# Reshaping a nanobody's interface with a phage tail protein

The starting design was a 123-residue nanobody modelled against a phage tail protein.

Target sequence: MSDLTNYARDMLARTLCGRAPTPPGAVYAALGSAGSATGGVTGEPAGTGYARQRVTFNGTGSQANAEALRFTFTAAAGTLGYLGLYDAASGGNPLTFMALSQPVVMSGPGTVTIAASGLVVAPD

Starting design: EVQLLESGGGEVQPGGSLRLSCAASGFTISSYEMSWYRQAPGKQREWVSTINDKGDIYYAESVKGRFTISRDNAKNTLYLQMSSLRAEDTAVYYCARMDPSGDGVYLEEDFVWGQGTLVTVKP

Computed backbone of the complex, before any changes:
Amino acid sequence: MSDLTNYARDMLARTLCGRAPTPPGAVYAALGSAGSATGGVTGEPAGTGYARQRVTFNGTGSQANAEALRFTFTAAAGTLGYLGLYDAASGGNPLTFMALSQPVVMSGPGTVTIAASGLVVAPD
Amino acid sequence: EVQLLESGGGEVQPGGSLRLSCAASGFTISSYEMSWYRQAPGKQREWVSTINDKGDIYYAESVKGRFTISRDNAKNTLYLQMSSLRAEDTAVYYCARMDPSGDGVYLEEDFVWGQGTLVTVKP
């Protein structure tokens, strides 16, 4: 399971206490070279055609992506060992992060696909 | 050796039904997330349905209400019951074992695939 960022933990705590932060209007998956509770996924590729991918979720309790998420690279992006969620297509607030046990290695152009139902957010 | 062997494909009239089977060997099916995919001629392979190791079930919107995924752990077999079949359901159907790429993350390139079984819905 992904770890929550400090931002996400604060948002959830406020929500449970009736201090109604607005849920994210949209959620995006990101790949990067580093991850932490403070910054979420960082070290996202630049100049490689990489963009965060918007995620639509379904389910009750556990949430899973409704459709495949495709990251397309036009050039080498190196080793991307972290995946996580943001509340914006660029910038924004990090929500989750996790280390991939099998990092994505992009030594040239290509596509990485997160399977439909293959990105799970569980309540634990 | 890990293997997935699909069967049950064939020709059927519109509105008809078929049950696909995926016999697994070399691993215990209940320990993995399992899915069905399909690929129509000239199209990219598309996801159909997933059943995870906790029994949660997900469907693509185009098949919801018509297809049912299930498994029989004693027979180590995954099933796809298809009903109300339409011409657009014509495709090769593949069984997949969803090998994880991280906790709760599954990349299609890490999956183990079966050989596929052809389903043809006649016009």

The binder's CDR3 loop lay along the target's strands, with Gly104, Tyr106 and Glu108 forming backbone hydrogen bonds to the target stretch from Thr113 to Val120. Binder Val105 rested on a hydrophobic patch of target Leu83, Met98 and Leu100. Alongside, framework Trp47 and CDR2 residues Thr50 and Tyr58 gathered around target Ser117.

All structures and effects described here came from computation, not experiment. Residues are numbered sequentially along each chain, not by an antibody scheme.

## Round 1: Tyr106Asp

Tyr106Asp appeared to impair predicted binding severely. The tyrosine had lain against target Gly118 and formed backbone hydrogen bonds with it and Ala115, whereas the variant could not be placed reliably. A carboxylate is costly to strip of water, which may have made it a poor fit so close to the target's backbone. Tyr106 stayed.

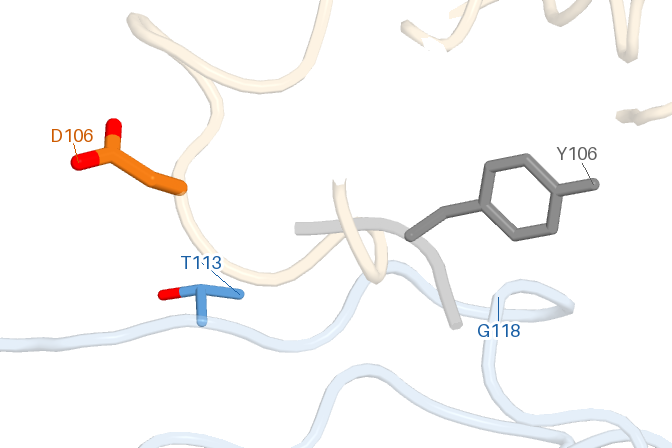
Tyr106Asp overlaid on the earlier pose, with the old side chain gray, the new one orange, and target Thr113 and Gly118 blue. Throughout, dashed lines are the polar contacts of just the one model drawn; the discussion ignores those that don't recur across predictions.

## Round 2: Tyr106Trp

Applied to this binder, Tyr106Trp was predicted to be roughly neutral. Tryptophan kept the same backbone bonds and the contact with target Gly118. Elsewhere, binder Glu109 gained contacts with target Val112 and Thr113, while binder Thr50 lost its packing against Ser117. The larger ring apparently added little to a mostly backbone interaction, and it was not adopted.

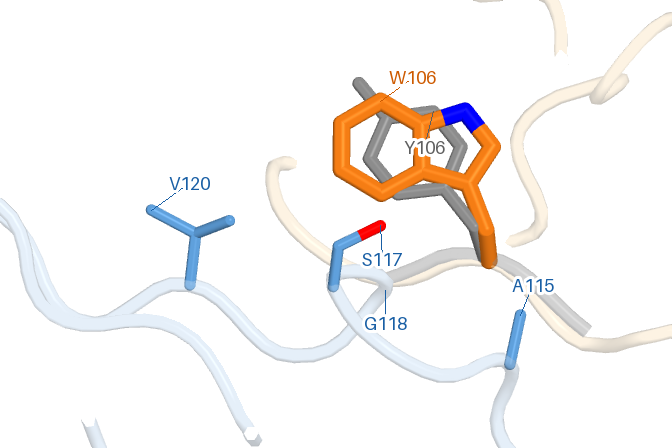
Tyr106Trp beside target Ala115, Ser117, Gly118 and Val120.

## Round 3: Met98Ser

With Met98Ser in the binder, the modelled grip on the target loosened. The methionine had only grazed target Ala116, Ser117 and Gly118, yet the variant had no dependable binding position. Such light contacts did not explain the loss, though methionine may have supported the shape of CDR3. The starting design remained the best so far.

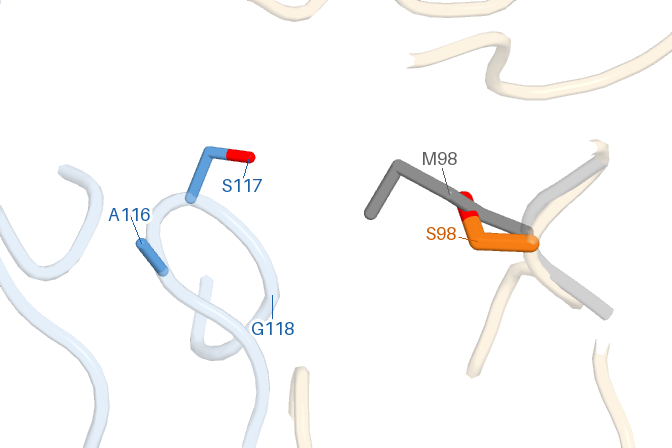
Binder Met98Ser overlaid on the earlier pose, near target Ala116, Ser117 and Gly118.

## Round 4: Phe111Ile

For Phe111Ile, the model indicated greatly impaired binding. The phenyl ring had rested on target Ala115, and with isoleucine the binder's placement became uncertain. Both residues are hydrophobic, so shape may have mattered: isoleucine branches right beside the backbone. The substitution was dropped.

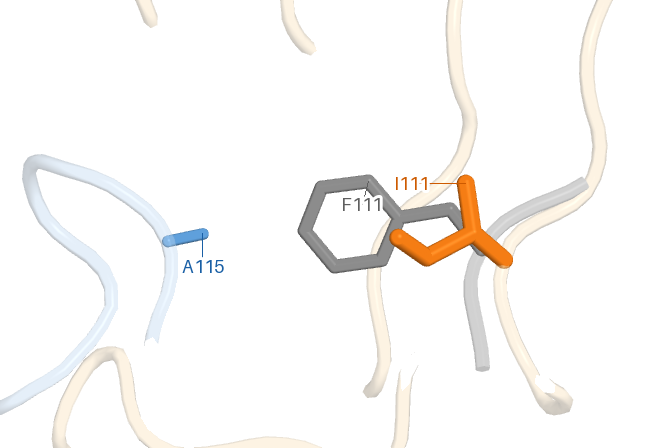
Phe111Ile overlaid on the earlier pose, next to target Ala115.

## Round 5: Val105Tyr and Tyr106His

The CDR3 pair Val105Tyr and Tyr106His sharply weakened predicted binding. Val105 had fitted against target Leu83, Met98 and Leu100, while Tyr106 paired with the target's backbone. No convincing complex emerged for the variant. Tyrosine may have been too bulky for the hydrophobic patch, but histidine could also have contributed, and neither was kept.

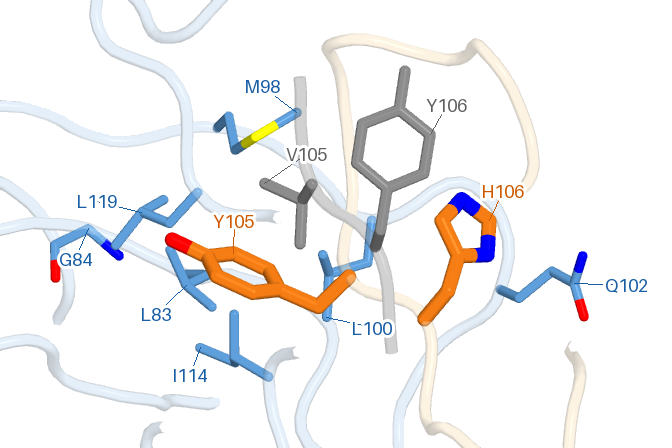
Val105Tyr and Tyr106His overlaid on the earlier pose, among target residues including Leu83, Met98, Leu100 and Ile114.

## Round 6: Ser101Tyr, Gly104Phe and Glu109Trp

The computed effect of Ser101Tyr, Gly104Phe and Glu109Trp was strongly detrimental. Binder Ser101 had made backbone bonds to target Ser101 and Gln102, and binder Gly104 to target Val120, while Glu109 only brushed the target. The variant could not be positioned with confidence and was discarded. Three new aromatic side chains may have crowded a loop that approached through its backbone.

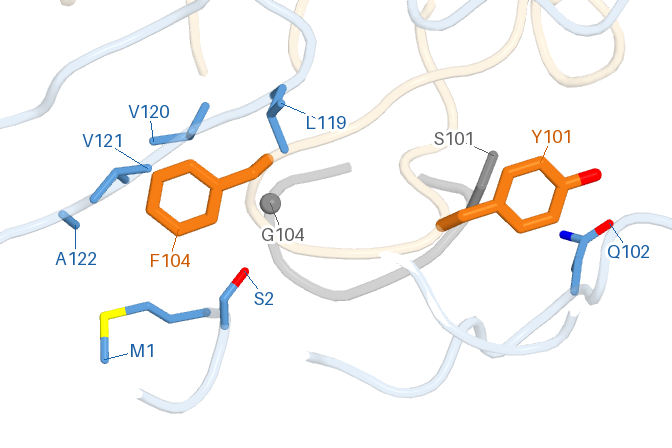
Gly104Phe and Ser101Tyr overlaid on the earlier pose, near target residues including Met1, Gln102 and Val120.

## Round 7: Tyr58Val, Asp103Met and Glu109Leu

Together, Tyr58Val, Asp103Met and Glu109Leu appeared to impair modelled binding greatly. Binder Tyr58 had touched target Ala64 and Ser117, Asp103 had hydrogen-bonded to target Met1, and Glu109 had been peripheral. No trustworthy arrangement replaced these contacts. Losing the ring at 58 was one possible cause among several, and the starting design again stood.

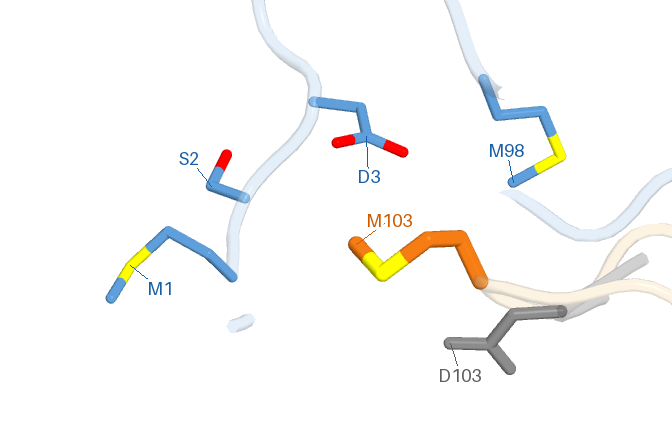
Asp103Met with target Met1, Ser2, Asp3 and Met98.

## Round 8: Tyr58Phe, Val105Pro and Tyr106Val

With Tyr58Phe, Val105Pro and Tyr106Val, the predicted grip tightened. Binder Phe58 kept tyrosine's contacts and also reached target Gly59, Ser62, Gln63 and Val120. Pro105 stayed on target Leu83 and Leu100 while exchanging Met98 for Ile114, and Val106 preserved the backbone bonds to target Ala115 and Gly118.

Binder Asp56 and Tyr59 gained hydrogen bonds to target Ser62 and Asn58, respectively. Backbone bonds were lost between the two chains' Ser101 residues and between binder Gly104 and target Val120. Removing the hydroxyl at 58 may have let CDR2 settle closer, and proline may have stiffened CDR3, but no substitution was tested alone. All three were carried forward in the new best design so far.

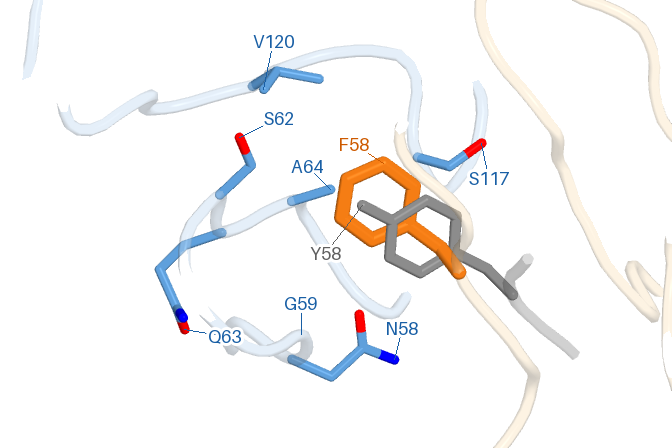
Tyr58Phe with target Asn58, Gly59, Ser62, Gln63, Ala64, Ser117 and Val120.

## Round 9: Val106His, Leu107Phe and Glu108Asp

Applied to this new design, Val106His, Leu107Phe and Glu108Asp were predicted to be highly detrimental. Next to the backbone bonds of Val106, binder Leu107 had contacted target Val112 and Ile114. Glu108 had paired with the backbone of target Thr113 and formed a salt bridge to Arg70. The variant lacked a reliable placement and was set aside. Aspartate's shorter reach or the added ring bulk could have disturbed this closely fitted segment.

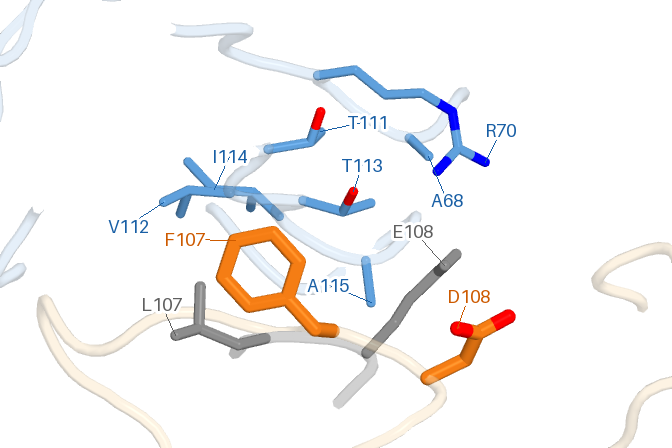
Leu107Phe and Glu108Asp overlaid on the earlier pose, facing target residues including Arg70, Val112, Thr113 and Ile114.

## Round 10: Pro105Gly

For Pro105Gly, the model returned much poorer binding. Proline had covered target Leu83, Leu100 and Ile114, and with glycine no well-defined complex was found. Glycine offers no side chain to bury and frees the backbone, so it probably sacrificed both hydrophobic contact and loop order. Pro105 was retained.

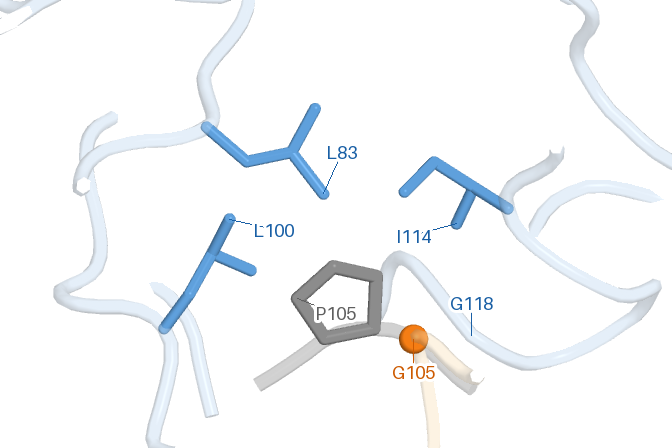
Pro105Gly with target Leu83, Leu100, Ile114 and Gly118.

## Round 11: Asp103Leu

The CDR3 substitution Asp103Leu left predicted binding about as it was. Aspartate had only skimmed target Met98, whereas leucine lay against target Ser101 and made a backbone hydrogen bond with it. These new contacts brought no clear advantage, so the best design so far kept Asp103.

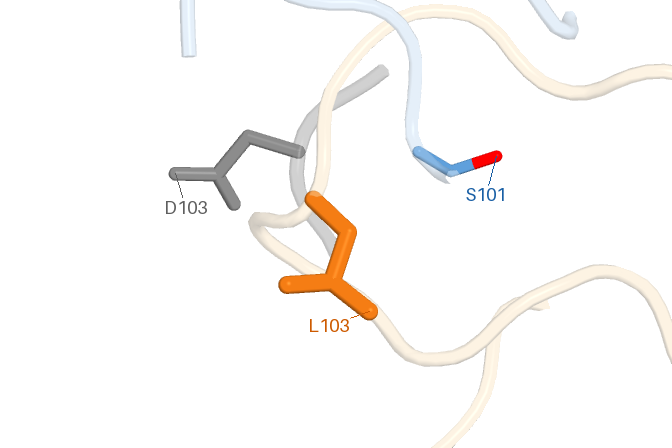
Asp103Leu beside target Ser101.

## Round 12: Ser101His and Leu107His

The modelled effect of Ser101His and Leu107His was very unfavorable. Binder Ser101 had scarcely met the target, but Leu107 had lain against target Val112 and Ile114. The variant's position was unresolved. A polar imidazole may have suited those hydrophobic neighbors poorly, although the two substitutions could not be judged separately. Both were dropped.

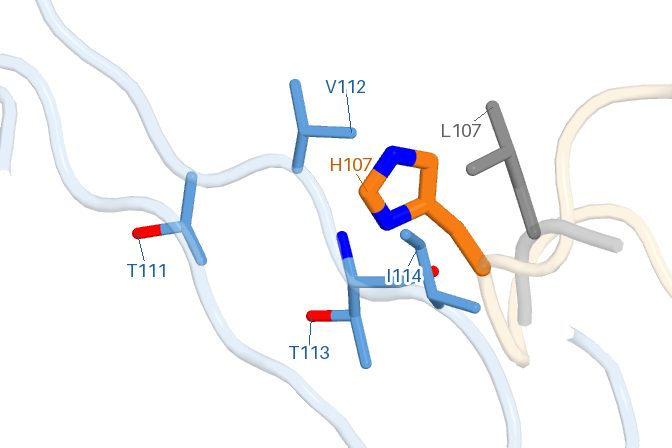
Leu107His overlaid on the earlier pose, along target Thr111, Val112, Thr113 and Ile114.

## Round 13: Gly102Val and Gly104Asn

Gly102Val with Gly104Asn appeared to reduce computed binding sharply. Binder Gly102 had made no lasting contact, and Gly104 had only grazed target Met98 and Gly118, yet the variant could not be placed securely. The contacts did not account for this. Perhaps the loop needed backbone angles that glycine adopts most easily. Both glycines stayed.

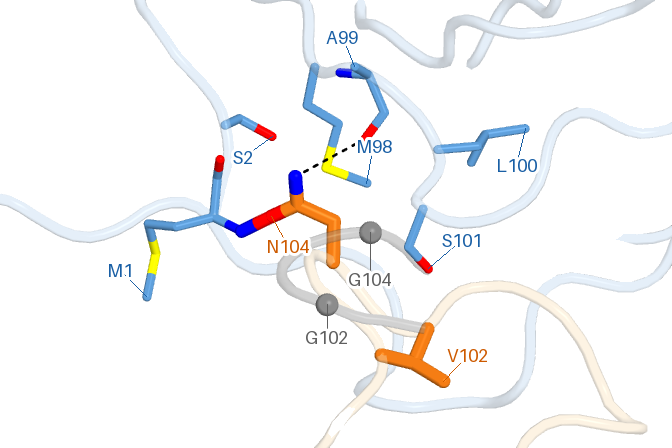
Gly104Asn and Gly102Val near target Met1, Ser2 and the stretch from Met98 to Ser101.

## Round 14: Asn52Ser, Asp56Ile and Gly102Arg

In combination, Asn52Ser, Asp56Ile and Gly102Arg were predicted to harm binding greatly. Binder Asp56 had hydrogen-bonded to target Ser62, Asn52 had lightly touched target Val120, and Gly102 had no regular partner. The variant gave no credible complex and was rejected. Isoleucine cannot form side-chain hydrogen bonds, but replacing the loop glycine was an equally plausible cause.

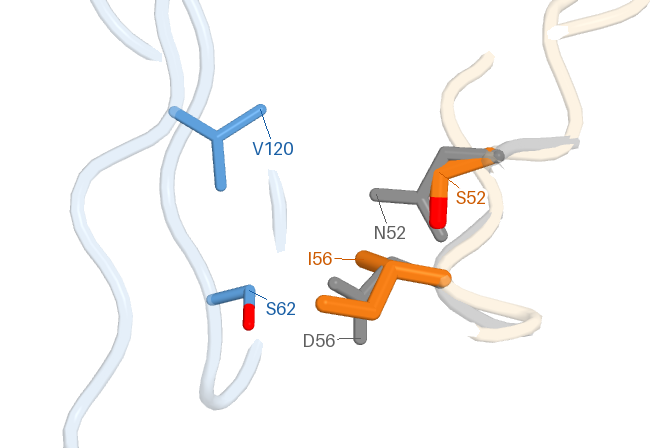
Asp56Ile and Asn52Ser overlaid on the earlier pose, with target Ser62 and Val120.

## Round 15: Glu33Leu

The computed grip of the Glu33Leu variant tightened. This CDR1 position only brushed target Ser117 before and after, and binder Asp56 lost its packing against target Ser62, so the contacts did not explain the gain. Removing a charge at the edge of the interface may have lowered the cost of excluding water. Leu33 joined the best design so far.

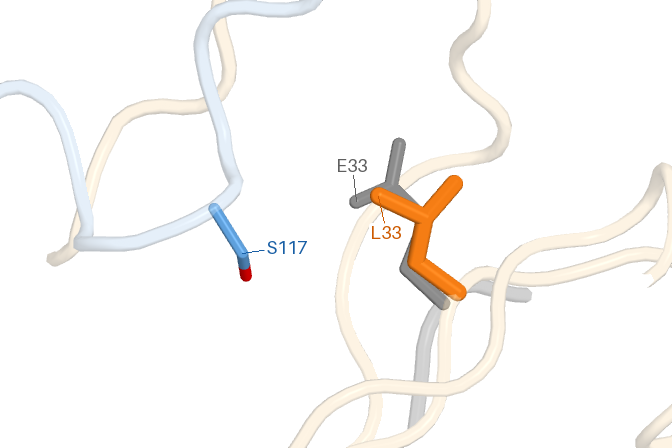
Glu33Leu near target Ser117.

## Round 16: Asn52Thr and Phe111Leu

For Asn52Thr with Phe111Leu, the model indicated improved binding. Binder position 52 had no persistent target contact in either form, and Leu111 touched target Ala115 more lightly than phenylalanine had.

Elsewhere, binder Trp47 gained a hydrogen bond to target Ser117, Asp56 regained its packing against target Ser62, and Phe58 exchanged target Ser117 for Asn58. Binder Leu107 lost its contact with target Ile114. This suggested a small resettling of the interface, attributable to neither substitution alone. Both were carried forward.

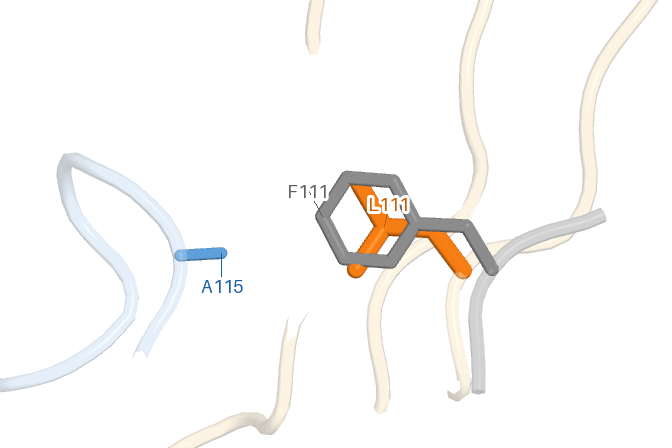
Phe111Leu beside target Ala115.

## Round 17: Pro100Asp

Within CDR3, Pro100Asp left modelled binding essentially unchanged. Neither residue engaged the target consistently, although binder Asp103 gained contact with target Met1. The position probably faced enough solvent to tolerate a charge. The best design so far kept its proline.

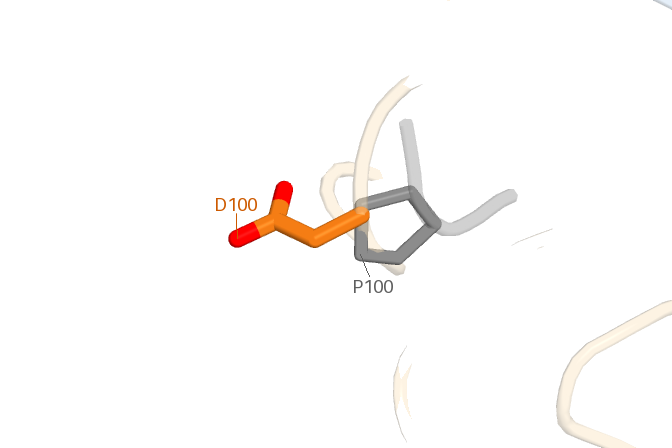
Pro100Asp, with no target residue close enough to be drawn.

## Round 18: Pro105Asn and Glu108Ser

The predicted effect of Pro105Asn and Glu108Ser was severely detrimental. Binder Pro105 had covered target Leu83, Met98, Leu100 and Ile114, and Glu108 had formed the salt bridge to target Arg70. No reliable binding position remained. A polar amide on the hydrophobic patch, the loss of the charge pair, or both could have been responsible. Neither substitution was kept.

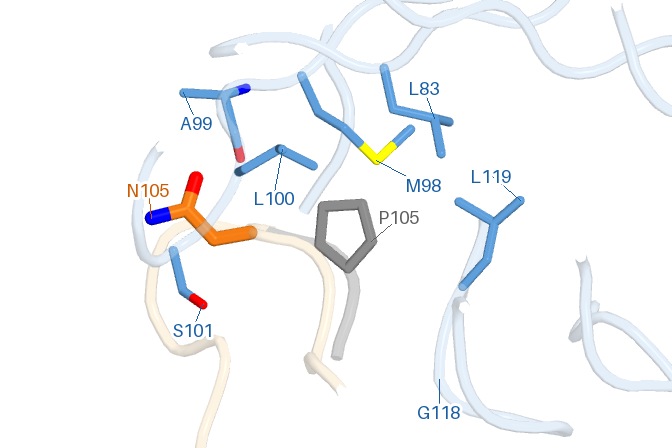
Pro105Asn overlaid on the earlier pose, among target residues including Leu83, Met98 and Leu100.

## The final design and what the target wants

The best design overall came from round 16 and carried Glu33Leu, Asn52Thr, Tyr58Phe, Val105Pro, Tyr106Val and Phe111Leu. It was predicted to bind far better than the starting design, with a confidently modelled interface.

Final design: EVQLLESGGGEVQPGGSLRLSCAASGFTISSYLMSWYRQAPGKQREWVSTITDKGDIFYAESVKGRFTISRDNAKNTLYLQMSSLRAEDTAVYYCARMDPSGDGPVLEEDLVWGQGTLVTVKP

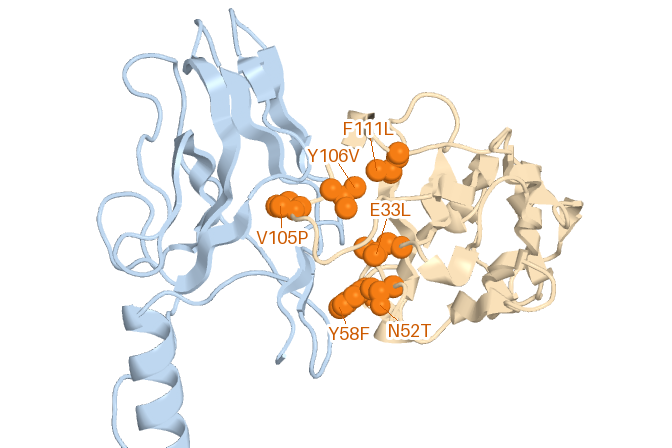
The whole final complex, with the target pale blue, the binder pale orange and the side chains that differ from the start as orange spheres.

The predictions favored a CDR3 that paired its backbone with target Thr113, Ala115 and Gly118. Binder position 105 called for a compact nonpolar residue, proline or valine, on the patch around target Leu83 and Leu100. Position 106 accepted valine, tyrosine or tryptophan, but not aspartate. Glutamate at 108 reached target Arg70, and variants replacing it or Leu107 fared badly, though always alongside other substitutions.

On the CDR2 side, the favored design placed Phe58 against the target segment from Asn58 to Ala64. Hydrogen bonds ran from binder Asp56 to target Ser62, from Tyr59 to target Asn58, and from Thr50 and framework Trp47 to target Ser117. At the margins, leucine was favored at binder position 33 and accommodated at 111 together with Thr52.

The predictions argued against glycine at binder position 105, isoleucine at 111 and serine at 98, and against combinations that replaced Gly102 or Gly104. Several of these positions hardly touched the target, so light contact did not mean that a residue was free to change.